# Editing a minibinder against a Roseobacter Roadblock/LAMTOR2 protein

The target was a Roadblock/LAMTOR2 domain-containing protein from Roseobacter. All structures and outcomes here were predicted by computer, without experimental confirmation.

Target sequence: MTINEELTAFRSQFPGCSVMTFADASTGMVLGASAAVRTTQETLDALCLEGRDAVSGQLAQAVSAHFATSAQSLIGVAMHADAGGIKCFVRAPLPAPEMLCFVAGENTAFDDLLNAAKGLLTRLVSEG

Starting binder: MEIKKYRIKVKGKSIIVFTAITPDSVTMPMPESLSDYNISPKFDSGKVKFYYEGKEVESEEIK

Computed backbone of the complex, before any changes:
């Protein structure tokens, strides 16, 4: 099963998840994607760059500095919420460089979705 | 963008989270040491609320 097929199978279990990408957390490069509607590469690239910035950008660095004692102060999850829903960026444990980025609607069962996404990420990075 | 710090009570413990707030959104990065607390933010009517297991948790802005 390809990365894109894995992401699509995941979204079929969580229909509130409209977009999911598998990406490199340091560069934002899209490694795989699935979306409920046709989505441009530019939009997918933007989501992954947002994810990179959320886990390693200025706010992330400030938060890490507050907790800075070791690698455990790295950002593991970042979330962006607005009136339309929530975007979530889940980084794989080091040394894996990958992350998942996903978009969910406001009424999504977020805890279940996030826990399932963490499991998917573990599977995807172990297959590489 | 305004950065705010909150103390949140979850599972009988207090944790500290950081947010970046704009007039219509909130961004919350969580370090790996705290990422097992699946805390999610919600932005409503100019206020940030925090949820755990689908329920709002007690929070307090700190300086």

The 63-residue binder laid its third strand along target residues Gly76 to Ala81, pairing backbone with backbone. On one side, it covered the target helix bearing Leu59, Val63 and Phe67. On the other, it reached target Phe110, Asp111 and Lys118.

Each trial edited the best binder so far, called the parent sequence.

## Trial 1

Tyrosine went in place of Glu32, a loop residue touching target Leu74, and phenylalanine in place of Ser33, which lacked steady contacts. Taken on its own, the variant was predicted to bind more tightly, and it became the parent sequence.

Tyr32 spread across target Gln72, Leu74 to Gly76, Ala92 and Leu94, while Phe33 met target Phe67. Both formed backbone hydrogen bonds with target Gln72. The rings probably buried exposed hydrophobic surface.

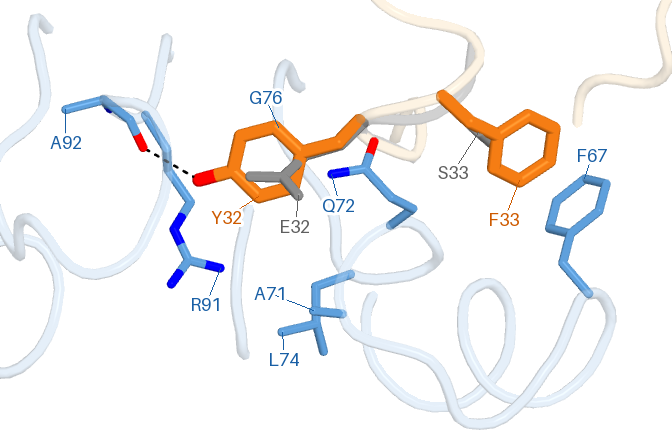
Tyr32 and Phe33 near target Phe67, Leu74 and Ala92, with old side chains gray, new ones orange and target residues blue. Dashes in these pictures mark polar contacts in a single prediction; the discussion ignores those that don't recur across predictions.

## Trial 2

Glutamine went in place of Thr27, tyrosine of Met28, serine of Tyr32 and leucine of Asn38. Thr27 had hydrogen-bonded to target His80, Met28 to the Met79 backbone, and Asn38 to Asn115 and Lys118. The modelled result was a large loss in binding.

Tyr28 leaned on target Met79, but the hydrogen bonds from positions 27 and 38 vanished, as did most packing at 32. Any of these changes could have contributed.

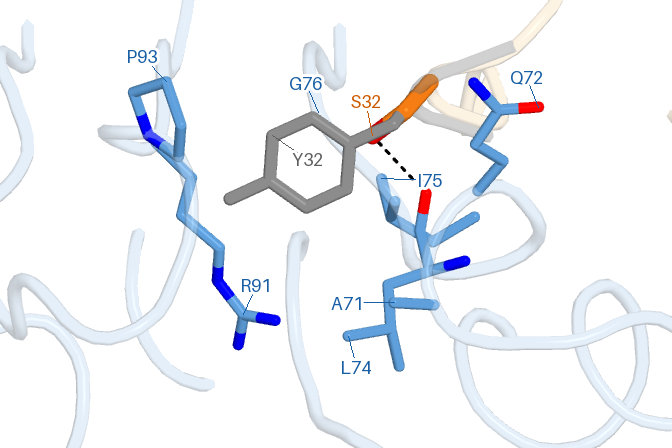
Serine in place of Tyr32, near target Gln72 and Leu74.

## Trial 3

Tyrosine went in place of both Met28 and Ser35, leucine of Tyr32 and tryptophan of Ser40. Ser35 had touched target Val77 and Lys118, and Ser40 target Phe110. Here the edits sharply lowered predicted binding.

All three new rings added contacts, while Leu32 lost target Ile75 and Ala92. The extra bulk may have strained the fit.

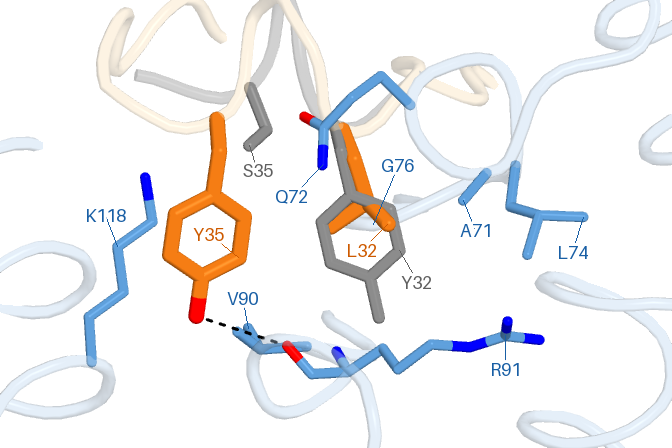
Leu32 and Tyr35 near target Leu74, Val90 and Lys118.

## Trial 4

Asparagine went in place of Phe18, tryptophan of Pro29, and tyrosine of Met28 and Glu53. Phe18 and Pro29 had rested on the target helix around Val63, and Glu53's backbone had bonded to target Asp111. The computed effect on binding was strongly unfavorable.

Trp29 reached target Ala54, but binder Ile3 and Ala20 lost target Leu59. Tryptophan may have displaced the helix contacts, while asparagine put a polar group against hydrophobic surface.

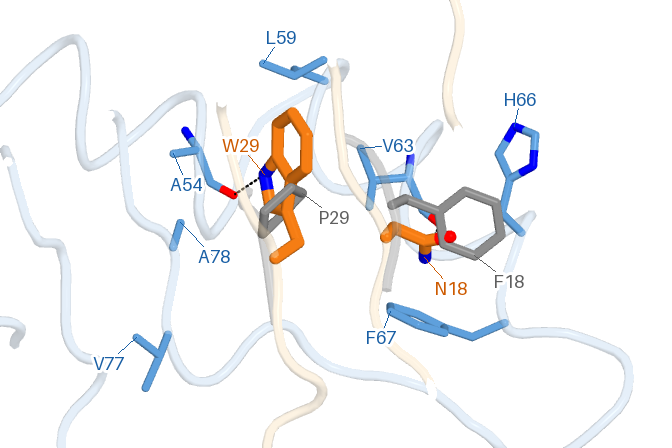
Trp29 and Asn18 near target Leu59, Val63 and Phe67.

## Trial 5

Methionine went in place of Ile16, which grazed target Phe67, and valine in place of Leu34, which lay against it. Judged against the parent sequence, the predicted hold was neither firmer nor looser, so neither edit was kept.

Val34 lost its contact and Met16 remained marginal, suggesting that both positions were peripheral.

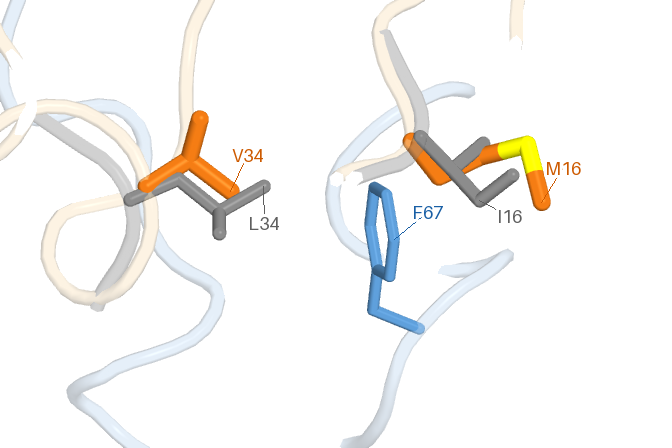
Met16 and Val34 with target Phe67.

## Trial 6

Phenylalanine went in place of Pro31, which touched target Phe67, Ser73 and Ile75, and arginine in place of Ser35, beside target Val77. With these edits, predicted affinity fell.

Phe31 added target Val63 and Gln72, but binder Tyr32 lost Gln72 and Ile75, as though nudged aside. Arg35 lost target Val77 and brought positive charge near target Lys118.

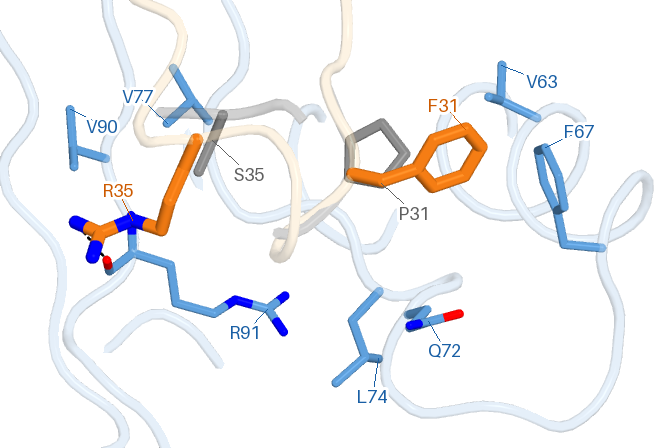
Phe31 and Arg35 near target Phe67, Gln72 and Val77.

## Trial 7

Glycine went in place of Ala20, leucine of both Met28 and Met30, and valine of Ser40. Ala20 had touched target Leu59, the methionines the paired target strand, and Ser40 target Phe110. The variant was expected to bind more tightly and became the parent sequence.

Both leucines preserved the backbone pairing, and Gly20 largely withdrew. Val40 touched target Met79 as well as Phe110, plausibly suiting that nonpolar patch, although no edit was isolated.

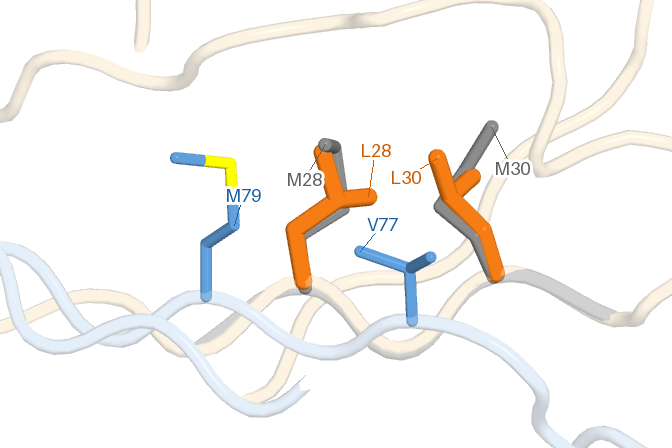
Leu28 and Leu30 beside target Val77 and Met79.

## Trial 8

Alanine went in place of Pro29, which touched target Leu59, Val63 and Ile75, and leucine in place of Phe33, beside target Phe67. Predicted binding came out level, and the parent sequence stayed.

Ala29 lost target Val63, while binder Met1 and Ile3 gained target Gln58. Leu33 still reached target Phe67, so a ring seemed dispensable there.

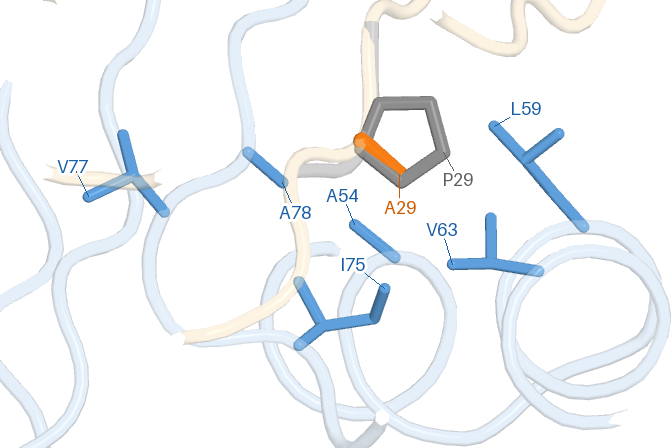
Alanine in place of Pro29, near target Leu59, Val63 and Ile75.

## Trial 9

Threonine went in place of Ile16, phenylalanine of Tyr32, alanine of Ser35 and arginine of Lys42. These had lain near target Phe67, Ala92, Val77 and Glu106, respectively. The edits kept modelled binding steady and were dropped.

Phe32 gave up the hydrogen bond to target Ala92 but packed against Arg91 to Pro93, suggesting that the ring mattered more than the hydroxyl. Ala35 retained serine's contacts.

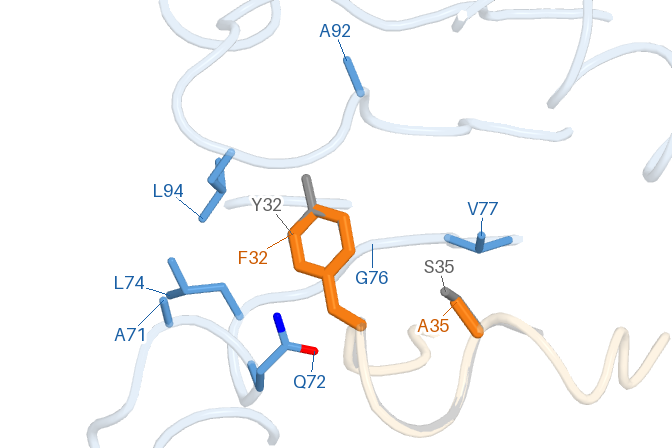
Phe32 and Ala35 near target Leu74, Val77 and Ala92.

## Trial 10

Alanine went in place of Lys5, tyrosine of Leu28, leucine of Pro29 and glycine of Lys42. The lysines had only brushed the target, Leu28 had paired with target Met79, and Pro29 had faced target Leu59. The prediction for binding was strongly unfavorable.

Leu29 extended to target Ala60 and Ala78, perhaps overfilling the space between helix and strand. Tyr28, again on target Met79, was equally suspect.

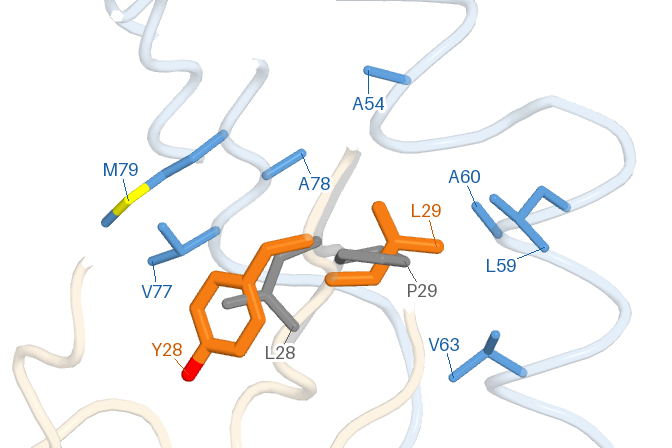
Leu29 and Tyr28 near target Ala60, Ala78 and Met79.

## Trial 11

Threonine went in place of Asp24, which skimmed target Ala81 to Ala83, and lysine in place of Glu53, beside target Asp111. The computed hold was about as firm as before, and the parent sequence stood.

Thr24 stayed marginal. Lys53 touched target Asp111 without a salt bridge, which may explain why reversing the charge achieved little.

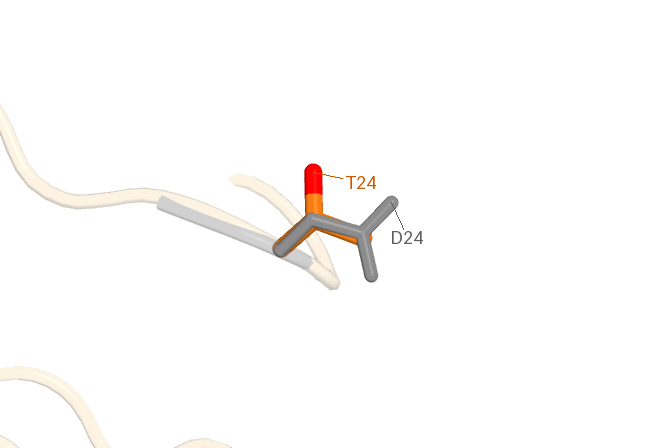
Threonine in place of Asp24, with no target residue close enough to draw.

## Trial 12

Asparagine went in place of Asp24, aspartate of Val26, arginine of Phe33 and glutamate of Ser35. The last three had contacted target Ala81, Phe67 and Val77, respectively. Predicted affinity dropped steeply.

No reliable bound arrangement emerged, leaving the cause uncertain. Placing charges against nonpolar surface may have been costly.

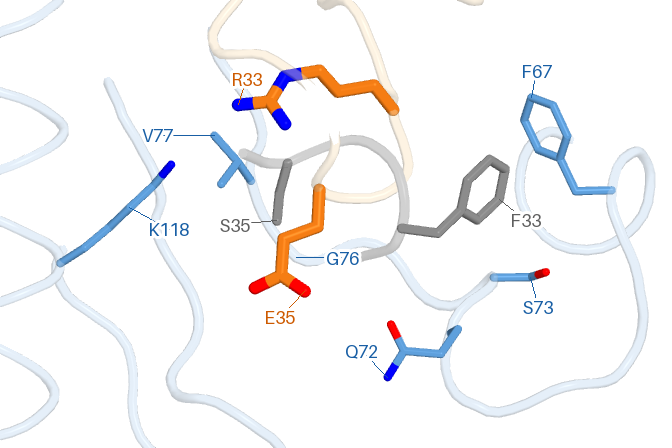
Arg33 and Glu35, laid onto the parent sequence's pose, near target Phe67, Val77 and Lys118.

## Trial 13

Valine went in place of Thr19 and arginine in place of Lys42, which barely reached target Leu59 and Glu106, respectively. The variant was predicted to bind about as tightly and was set aside.

Arg42 touched target Ile86 and bonded to the Glu106 backbone, but these edge contacts apparently added little.

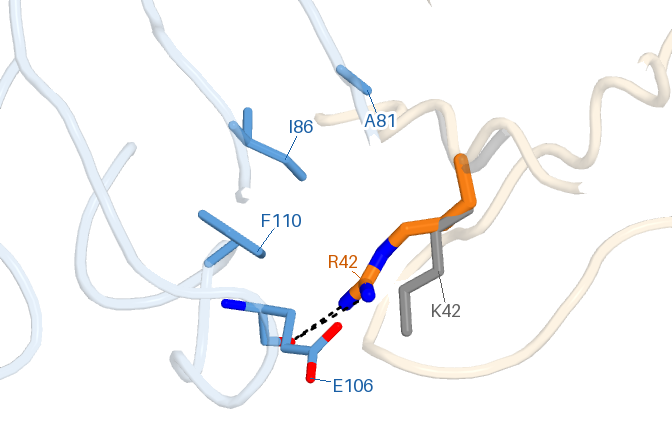
Arginine in place of Lys42, near target Ile86 and Glu106.

## Trial 14

Isoleucine went in place of Leu28, paired with target Met79, and histidine in place of Phe33, against target Phe67. The modelled result was parity in binding, so the parent sequence remained.

Ile28 added packing on target Met79, and His33 kept Phe67 but lost Ser73. Surviving backbone bonds probably helped both positions tolerate the change.

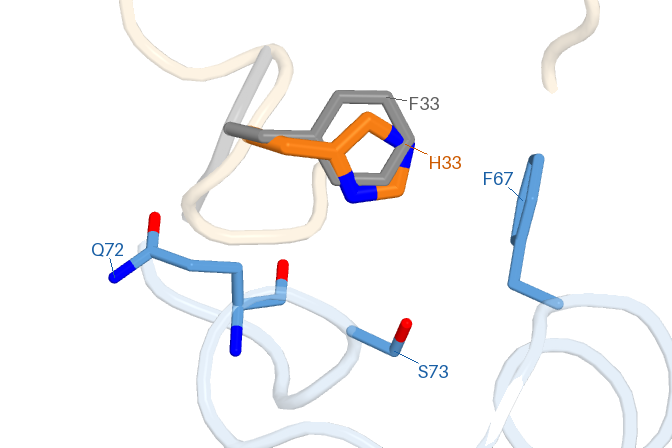
Histidine in place of Phe33, near target Phe67, Gln72 and Ser73.

## Trial 15

Leucine went in place of Ser25, phenylalanine of Pro29, tryptophan of Leu30 and isoleucine of Tyr32. Ser25 had made only faint contact, whereas the others had lined target Leu74 to Val77. Here the edits greatly lowered predicted binding.

The binder could not be placed with confidence. Adjacent large rings may have obstructed strand pairing, and position 32 had also lost its ring.

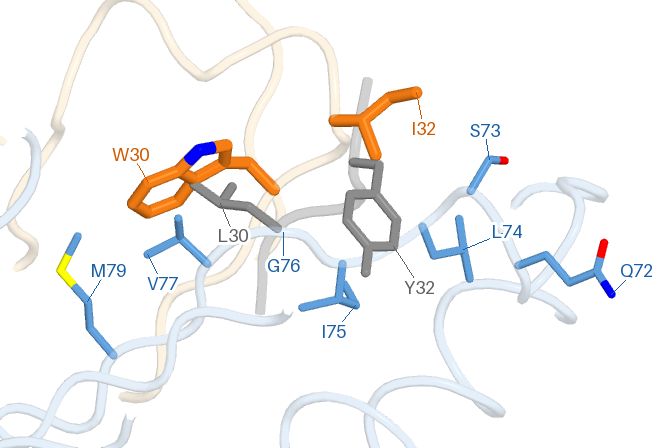
Ile32 and Trp30 with target Leu74, Val77 and Met79.

## Trial 16

Alanine went in place of Pro29, phenylalanine of Tyr32, leucine of Phe43 and lysine of Glu53. These had lain near target Leu59, Leu74, Ala81 and Asp111, respectively. The computed effect on binding was favorable, and the variant became the parent sequence.

Lys53 now formed a salt bridge with target Asp111, Phe32 covered target Arg91 to Leu94, and binder Ile3 gained target Gln58 and Ala62. Leu43 made no steady contact. The other three edits had each appeared in neutral trials, so the gain may have required the combination or an indirect effect of Leu43.

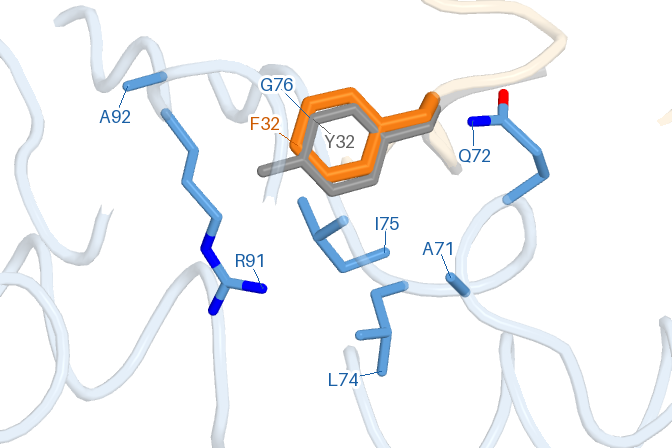
Phenylalanine in place of Tyr32, near target Leu74, Arg91 and Ala92.

## Trial 17

Tyrosine went in place of Asp24, methionine of Ala29, phenylalanine of Leu30 and glutamate of Lys53. Asp24 had been peripheral, Ala29 and Leu30 had met target Ile75 to Val77, and Lys53 had paired with target Asp111. The predicted hold was far looser.

The salt bridge disappeared. Met29 reached target Ala60 and Phe30 target Met79, while binder Met1 and Ile3 lost target Gln58, consistent with crowding.

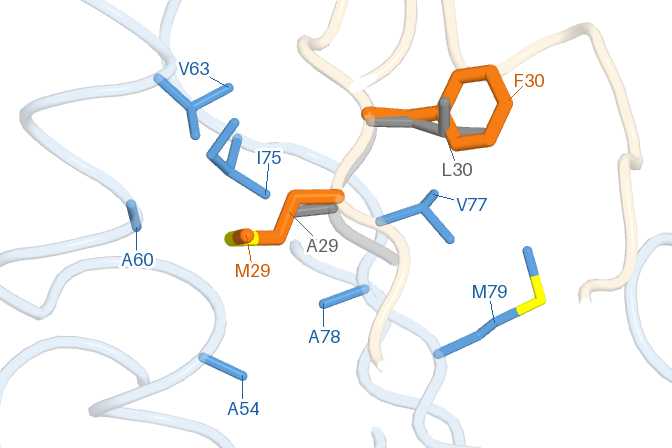
Met29 and Phe30 near target Ala60, Val63 and Met79.

## What the target wanted

The best design came from trial 16 and carried the edits of trials 1 and 7 that had not been superseded. Its predicted binding was far better than the starting design's, with a confidently modelled interface.

Final binder: MEIKKYRIKVKGKSIIVFTGITPDSVTLALPFFLSDYNIVPKLDSGKVKFYYKGKEVESEEIK

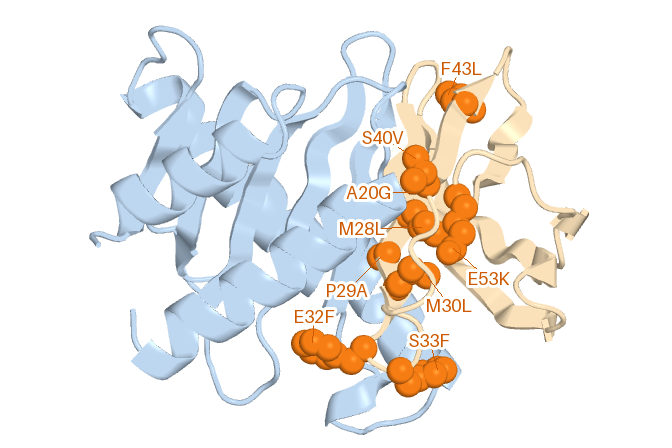
The final complex, with the target pale blue, the binder pale orange and changed side chains as orange spheres.

The predictions favored backbone pairing through binder positions 26 to 33, with aliphatic side chains at 28 and 30, alanine or proline at 29, and proline at 31. They favored an aromatic ring at 32, between target Leu74 and Leu94, while 33 accepted phenylalanine, leucine or histidine. Around this core, the best design had Phe18 on the target helix, a small residue at 35, hydrogen-bonding Thr27 and Asn38, Val40 on target Met79 and Phe110, and Lys53 opposite target Asp111.

The predictions disfavored tyrosine at 28, larger residues at 29, rings at 30 or 31, loss of the ring at 32, and bulk or charge at 35. These edits always came with others, so individual blame remained an inference. Added contacts often accompanied weaker predicted binding when they came from enlarging side chains along the paired strand.